# Mutating a nanobody against an HTH iclR-type domain protein

The target, an HTH iclR-type domain-containing protein from Alphaproteobacteria: MRDILRSVLLSTARSGRTLTYAELAKQLALQPPHTIHRAGLLLEDLMRDQEAKAEPQLASFVVSRARAGLPTPGFFMLMRELGLYDGPDMGTEARELVEDERARCAQWI

The starting binder, a nanobody (VHH) of 121 residues: QLQLVESGGGLVQAGGSMRLSCAASGTILYIDVGWHRQAPGKQRELVARILRDRIDYDDSVKGRFTISRDNTKNTVYLQMNSLKVEDTAVYYCAAAFGYRREVTVSTYTYWGQGTQVTVSS

The predicted pose of the binder on its target:
């Protein structure tokens, strides 16, 4: 599952687009129940793996429309836990973090 | 791919100063750039690193070395003051695209060719 998630997000990053959590769950072909929640858990697993490997965070391309194209608060909570960010989960600082992370991914790919 | 070129090394008397430069082929604002050194017969070690606003130094150089960045020139600098014979080494610039709270030499995947710094007594 991690390899499939990584492949989906690499493809997303190369296209210059983002995915919602629901779209991600669908592309991963997750079976009910709780597919969006389970997609979130898979993203957290990938985030920990990428941090351990000193890779940029592909999870920055997965967004909530309700948050004007930012990841959920869970993304920012985990970024803080990993020591990668110490700011709020919305506003200018949060948007800059996400845009920077996407730019790091684009250079890395 | 990202390319890194070090310059500024040479011979300097103990107590002197020297500034090393690391020119990058692309933007360095978002990436982790570290200065490393390897003395003869020793393991390569991280000396200083910069990532956005975060700067970390090895204890052996704190107060003497300063890392900085010029984003318009895509260049990272290491200002080395109060140099000691023990600072003699090949100095390498290296980069990584990801973050880690704790960084080691293995964190960095893109490396320059190195520049020799020799401190004479």
């Amino acid at each position: 599952m991690r390899d499939i998630l990584r492949s989906v997000l690499l493809s997303t990053a190369r296209s210059g687009r983002t995915l919602t959590y629901a779209e991600l769950a669908k592309q991963l072909a997750l079976q009910p129940p709780h597919t969006i929640h389970r997609a979130g858990l898979l993203l957290e697993d990938l985030m920990r793996d990428q941090e351990a490997k000193a890779e940029p965070q592909l999870a920055s391309f997965v967004v909530s429309r309700a948050r004007a194209g930012l990841p959920t608060p869970g993304f920012f909570m985990l970024m803080r836990e990993l020591g990668l960010y110490d700011g709020p989960d919305m506003g200018t600082e949060a948007r800059e973090l996400v845009e920077d992370e996407r730019a790091r991914c684009a250079q890395w790919i | 791919q990202l390319q890194l070129v070090e310059s500024g090394g040479g011979l300097v008397q103990a107590g002197g100063s020297m500034r090393l430069s690391c020119a990058a082929s692309g933007t360095i604002l978002y990436i982790d750039v570290g200065w490393h050194r390897q003395a003869p017969g020793k393991q390569r070690e991280l000396v200083a690193r910069i990532l956005r606003d975060r700067i970390d130094y090895d204890d052996s150089v704190k107060g003497r070395f300063t890392i900085s960045r010029d984003n318009t020139k895509n260049t990272v600098y290491l200002q080395m003051n109060s140099l000691k014979v023990e600072d003699t080494a090949v100095y390498y610039c290296a980069a990584a695209f990801g973050y880690r709270r704790e960084v080691t030499v293995s964190t960095y995947t893109y490396w320059g060719q190195g520049t020799q710094v020799t401190v004479s007594s």

The site on the target combines helix residues, including Glu51, Asp100, Arg104, Gln107 and Trp108, with loop residues such as Ala54, Pro56 and Leu84. All structures and binding outcomes here are computed predictions, and none comes from an assay.

Each round mutates the parent sequence, meaning the best design so far. Numbering runs sequentially along each chain and follows no antibody scheme.

## The CDR3 and CDR1 loops

Round 1. R100H/R101K replaces two arginines in the binder's CDR3. The starting design has no reliable pose, so its contacts are unknown. Is binding tighter or looser?

Prediction: Looser. The variant cannot be placed reliably either, leaving no structural explanation, and the parent sequence stays.

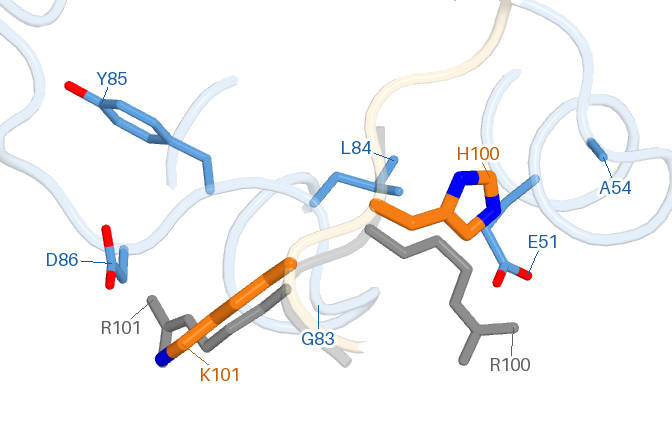
R100H/R101K near target Glu51, Ala54 and Leu84, with the old binder laid onto the new pose, old side chains gray, new ones orange and target residues blue. The close-ups each come from a single predicted structure, whose polar contacts are dashed; the text follows the consensus of the predictions, so the two can differ.

Round 2. R100W/R101L swaps the same arginines for hydrophobic residues. Does this weaken or strengthen the association?

Prediction: It weakens it, and the pair is dropped. The added nonpolar surface does not settle the binder into a dependable pose.

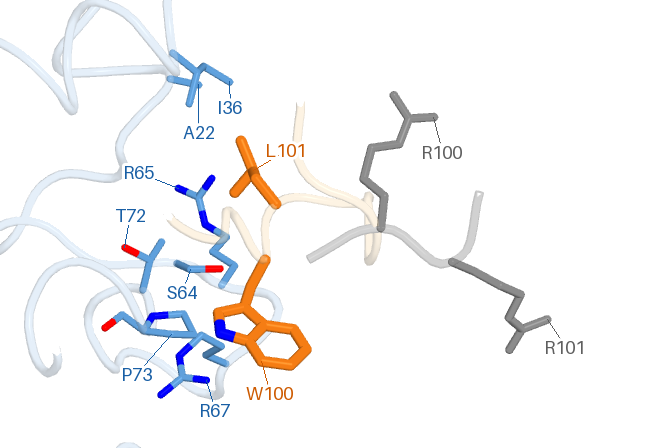
R100W/R101L near target Ile36, Arg65 and Arg67, with the old binder laid onto the new pose.

Round 3. Y30K/Y99E puts charges in place of two binder tyrosines, in CDR1 and CDR3. Is there any binding benefit?

Prediction: None; it is a liability and is discarded. The pose remains uncertain, so no contact accounts for the loss.

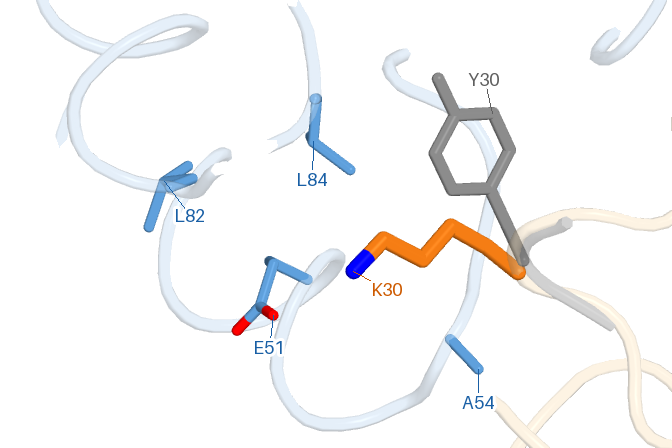
Y30K near target Glu51, Ala54 and Leu82, with the old binder overlaid on the new pose.

Round 4. F97S/G98V removes an aromatic ring and a flexible glycine from CDR3. Is binding increased, decreased or unchanged?

Prediction: Decreased, and the parent sequence stands. Either feature could matter, but there is no trustworthy pose to consult.

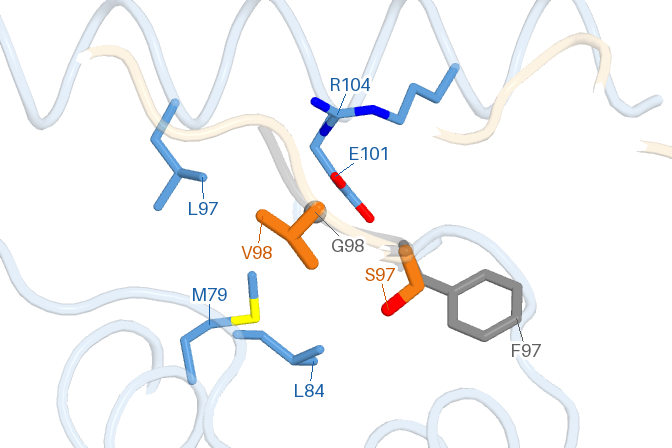
F97S/G98V near target Met79, Leu84 and Arg104, with the old binder overlaid on the new pose.

Round 5. Y30R/R100E adds a positive charge to CDR1 and reverses one in CDR3. Is binding preserved?

Prediction: No, it is reduced, and neither mutation is kept. The binder's placement is still unresolved.

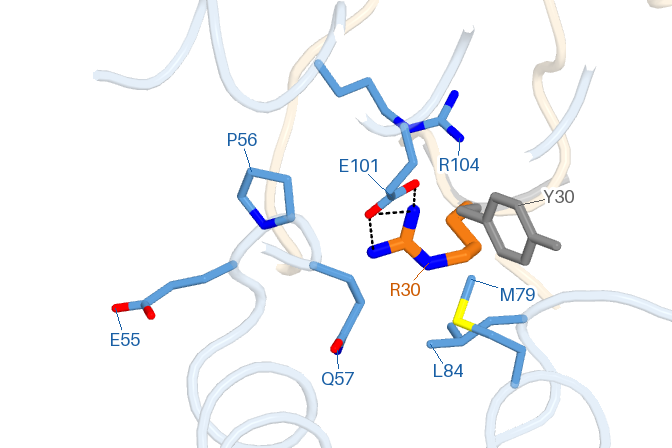
Y30R near target Glu55, Pro56 and Glu101, with the old binder laid onto the new pose.

Round 6. L29E/Y30P replaces a leucine and a tyrosine in CDR1, neither with known contacts. Is binding tighter or looser?

Prediction: Tighter, and this becomes the parent sequence. A definite pose emerges, in which binder Pro30 rests against target Asp100 and its backbone hydrogen-bonds to target Arg104. Binder Glu29 has no lasting partner. Proline may hold the loop in a shape that fits the helix, though the two mutations are not tested apart.

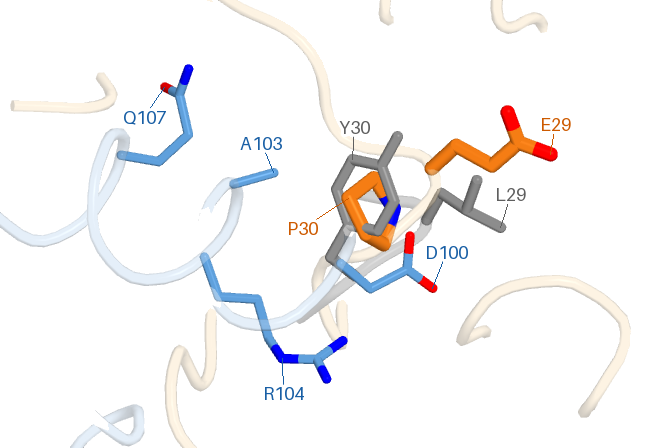
L29E/Y30P beside target Asp100, Ala103, Arg104 and Gln107.

## The nonpolar patch and its rim

Round 7. R101Q/T109N changes two CDR3 residues that make no consistent contact with the target. Does it weaken or strengthen the association?

Prediction: It weakens it greatly, and the parent sequence stays. The pose becomes unreliable, a result the old contacts do not explain.

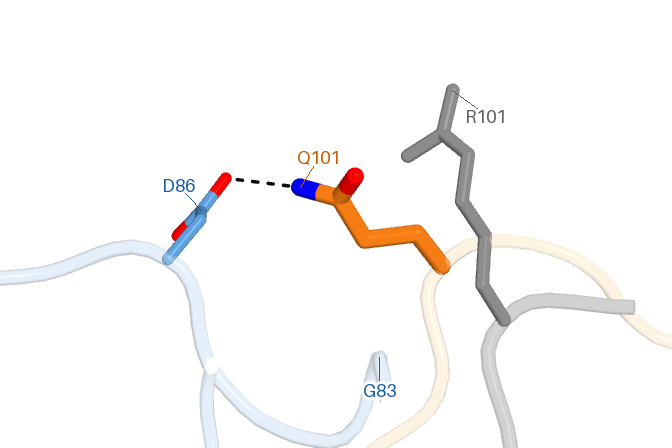
R101Q near target Gly83 and Asp86.

Round 8. Binder Phe97 lies against target Pro56, Gln107 and Trp108, and binder Tyr99 against target Leu84. Is there any benefit from F97I/Y99T?

Prediction: None; it is a severe liability and is dropped. The binder loses its defined pose. Smaller, beta-branched side chains probably cover this largely nonpolar patch less well, though the blame cannot be divided.

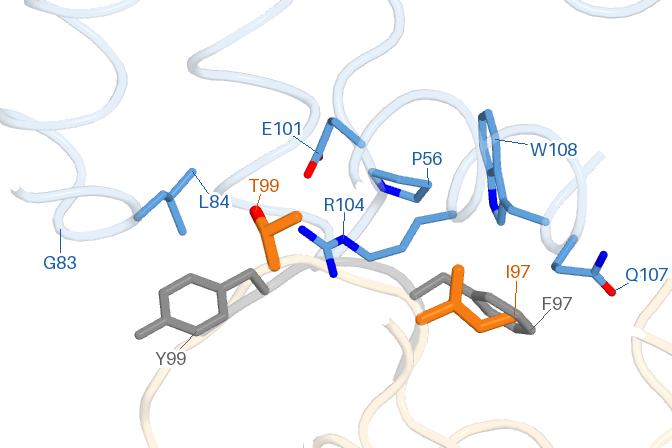
F97I/Y99T among target Pro56, Leu84, Gln107 and Trp108.

Round 9. G26N/L51M alters binder Gly26 in CDR1, which grazes target Gln107, and binder Leu51 in CDR2, which grazes target Arg104. Is binding increased, decreased or unchanged?

Prediction: Sharply decreased, with no dependable pose, so the parent sequence remains. Such faint contacts hardly explain the loss; altered loop shape is one possibility.

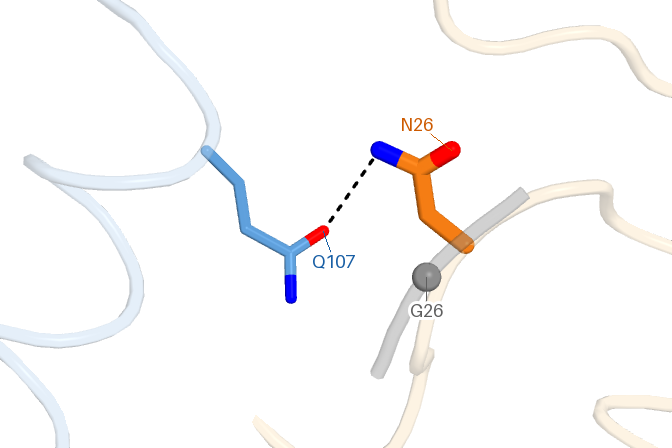
G26N beside target Gln107.

Round 10. Y99I/T109N replaces binder Tyr99, which leans on target Leu84, and binder Thr109, which has no stable partner. Is binding preserved?

Prediction: Preserved and improved, and both mutations are carried forward. Binder Ile99 sits against target Arg104, plausibly along its nonpolar stem, and binder Asn109 hydrogen-bonds to the backbone of target Ala54. Either contact may help. T109N also appears in round 7, so it does not guarantee a gain.

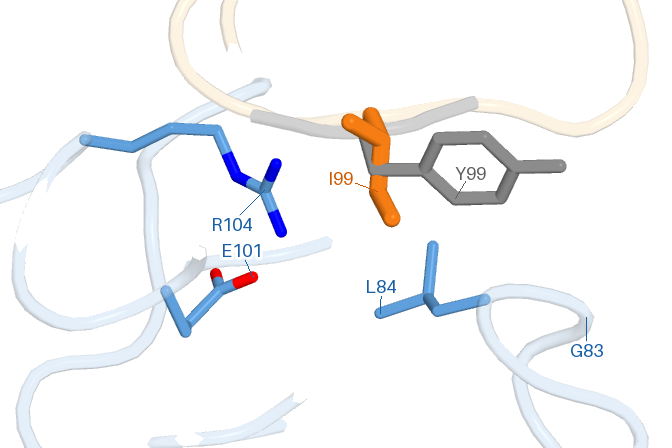
Y99I among target Gly83, Leu84, Glu101 and Arg104.

## Backbone contacts and the helix face

Round 11. Binder Phe97 meets target Pro56, Gln107 and Trp108, while binder Gly98 shares a backbone-to-backbone hydrogen bond with target Ala54. Is binding tighter or looser after F97M/G98Y?

Prediction: Much looser, and the pair is discarded. Binder Met97 keeps the same neighbours. Binder Tyr98 hydrogen-bonds to target Glu51 and presses on it, Ala54 and Leu84, and binder Arg52 gains a salt bridge to target Glu96. However, the backbone bond to target Ala54 goes, as does binder Arg100's bond to the backbone of target Glu51. The new contacts seem a poor trade for that close backbone fit.

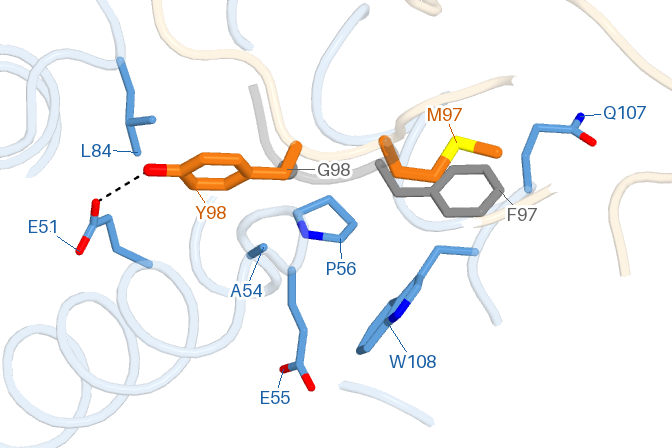
F97M/G98Y among target Glu51, Ala54, Pro56, Leu84 and Trp108.

Round 12. Binder Thr27 brushes target Gln107, and binder Arg101 brushes target Arg80 and Gly83. Does T27S/R101E weaken or strengthen the association?

Prediction: It weakens it, and the parent sequence stands. Binder Ser27 keeps the light touch, while binder Glu101 finds no steady partner. A negative charge may be unwelcome near the target's acidic residues, but the contacts offer little evidence.

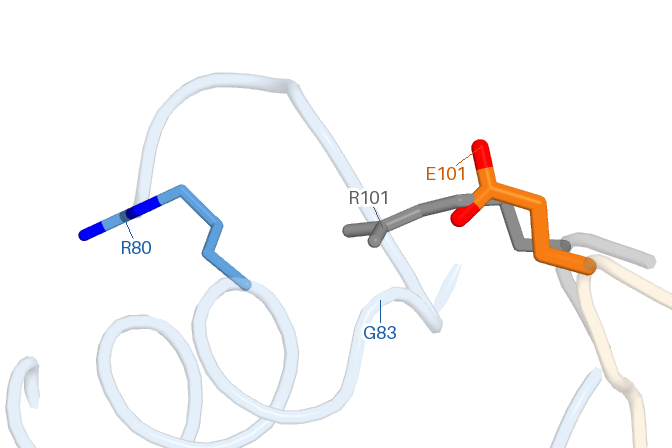
R101E near target Arg80 and Gly83.

Round 13. T27S/P30Q again changes binder Thr27, beside target Gln107, along with binder Pro30, which contacts target Asp100 and Arg104. Is there any binding benefit?

Prediction: None; it is a large liability and is not kept. Binder Gln30 retains proline's contacts and adds packing and a hydrogen bond with target Arg104, and the backbone of binder Ser27 bonds to target Gln107. Yet Gln107 loses both its backbone bond with binder Leu2 and its packing with binder Ile31. Without proline, CDR1 may shift at its neighbours' expense.

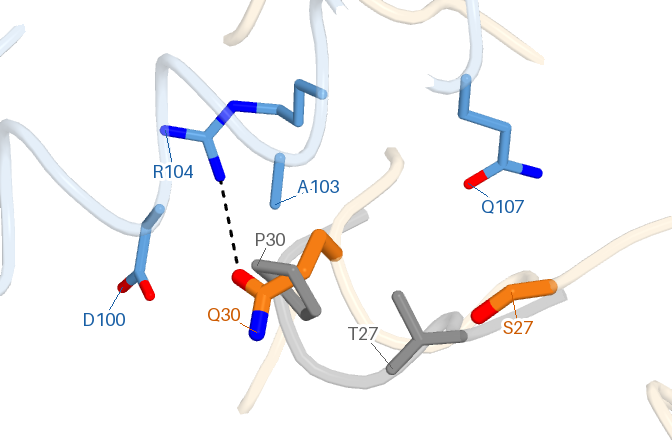
T27S/P30Q beside target Asp100, Ala103, Arg104 and Gln107.

Round 14. R52N/F97Y changes binder Arg52 in CDR2, salt-bridged to target Asp100, and binder Phe97, seated on target Pro56, Gln107 and Trp108. Is binding increased, decreased or unchanged?

Prediction: Greatly decreased, so the parent sequence stays. Binder Asn52 offers target Asp100 only a hydrogen bond. Binder Tyr97 keeps the ring's partners, but binder Leu2 and Ile31 again lose their backbone bond and packing with target Gln107. The missing charge pair, the added hydroxyl or both could be responsible.

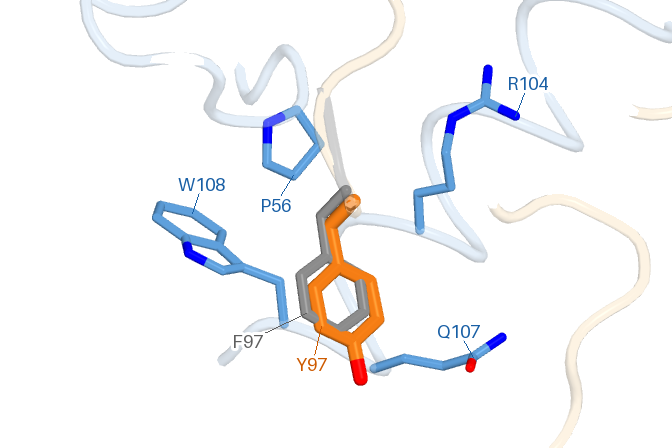
F97Y among target Pro56, Arg104, Gln107 and Trp108.

## Around target Leu84 and Arg104

Round 15. Binder Gly98 bonds to the backbone of target Ala54, and binder Ile99 rests on target Arg104. Is binding preserved in G98Y/I99L?

Prediction: No, it is reduced, and the variant is set aside. Binder Leu99 still meets target Arg104, but binder Tyr98 has no lasting contact, and binder Arg100 loses its bond to the backbone of target Glu51. The same two backbone bonds vanish in round 11, suggesting that tyrosine disturbs the loop's close approach.

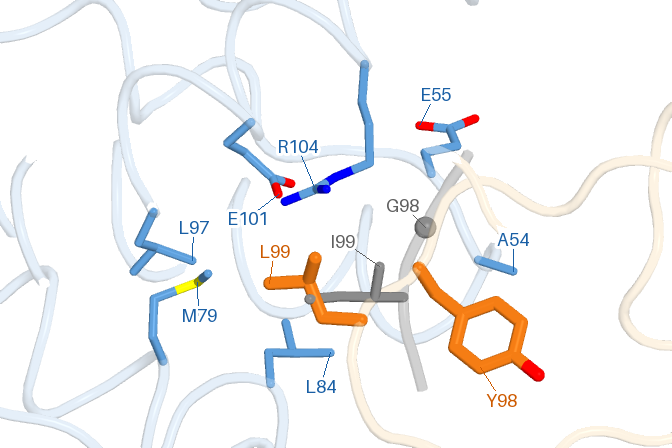
G98Y/I99L among target Ala54, Met79, Leu84 and Arg104.

Round 16. I31T/I99W replaces two binder isoleucines, which lie against target Gln107 and Arg104 respectively. Is binding tighter or looser?

Prediction: Much looser, and both mutations are dropped. Binder Thr31 only skims target Gln107, and binder Trp99 only skims target Gly83 and Leu84. Binder Phe97 trades target Gln107 for Arg104, and binder Leu2 and Gly98 lose their backbone bonds. A new backbone hydrogen bond from binder Thr27 to target Gln107 and a salt bridge from binder Arg54 to target Asp86 do not compensate. Tryptophan may be too bulky, or threonine too small and polar.

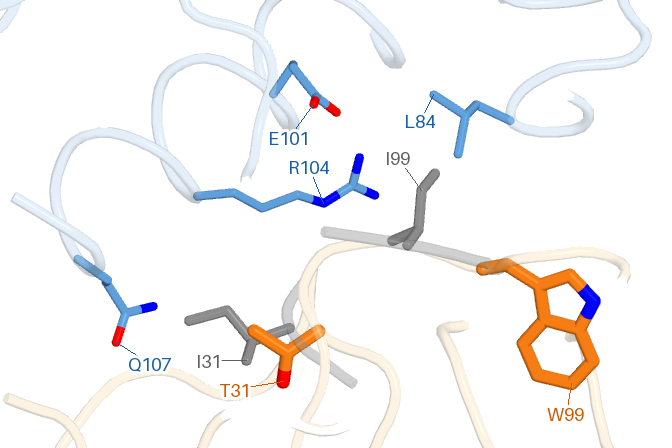
I31T/I99W among target Leu84, Glu101, Arg104 and Gln107.

Round 17. Binder Ile99 rests on target Arg104, and binder Arg101 lightly touches target Arg80 and Gly83. Does I99L/R101Q weaken or strengthen the association?

Prediction: It strengthens it, and both mutations are kept. Binder Leu99 reaches target Leu84 as well as Arg104, while binder Gln101 grazes target Leu82, Gly83 and Leu84. Leucine's wider contact may explain the gain. Each mutation also occurs in a losing pair, in rounds 15 and 7, so their value probably depends on the surrounding sequence.

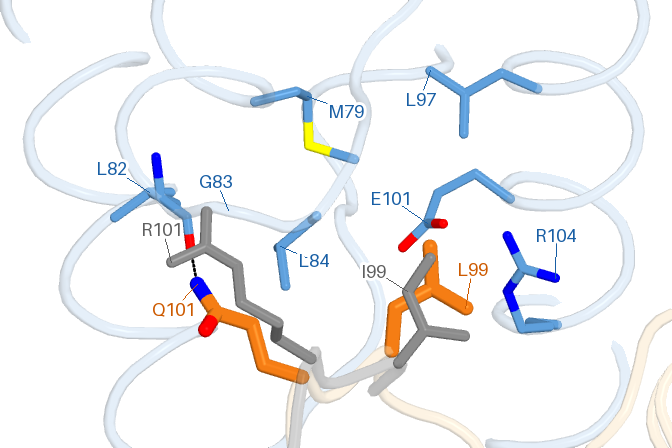
I99L/R101Q among target Leu82, Gly83, Leu84 and Arg104.

## The whole interface

The best design overall, from round 17: QLQLVESGGGLVQAGGSMRLSCAASGTIEPIDVGWHRQAPGKQRELVARILRDRIDYDDSVKGRFTISRDNTKNTVYLQMNSLKVEDTAVYYCAAAFGLRQEVTVSTYNYWGQGTQVTVSS

It carries L29E/Y30P/Y99L/R101Q/T109N and is predicted to bind far better than the starting nanobody, with moderate confidence in the modelled interface.

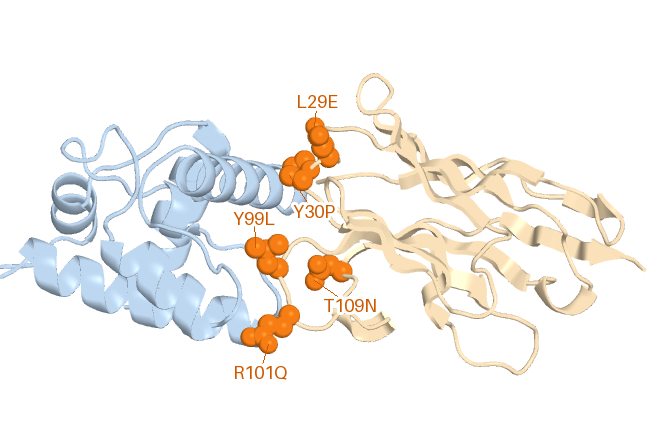
The whole final complex, with the target pale blue, the binder pale orange and side chains that differ from the start as orange spheres.

In CDR3, the predictions favor phenylalanine at 97 against target Pro56, Gln107 and Trp108, glycine at 98 for the backbone bond to target Ala54, and a medium aliphatic residue at 99, where leucine spans target Leu84 and Arg104. Binder Arg100 holds target Glu51 by a salt bridge and a bond to its backbone. Binder Glu29, Gln101 and Asn109 accompany gains but are not main contacts in the final model.

Along the target helix, they favor binder Pro30 against target Asp100 and Arg104, a positive binder Arg52 opposite target Asp100, and a nonpolar binder Ile31 on target Gln107. The binder's framework contributes too, with Gln1 and Leu2 bonding to the backbones of target Trp108 and Gln107 respectively.

The predictions disfavor variants with tyrosine at binder position 98, tryptophan at 99, glutamate at 99 through 101, or replacements of binder Pro30, Phe97 or Arg100, although all these mutations come in pairs. Above all, they favor keeping the backbone hydrogen bonds to target Glu51, Ala54 and Gln107, since variants that lose them fare worse even when they gain contacts elsewhere.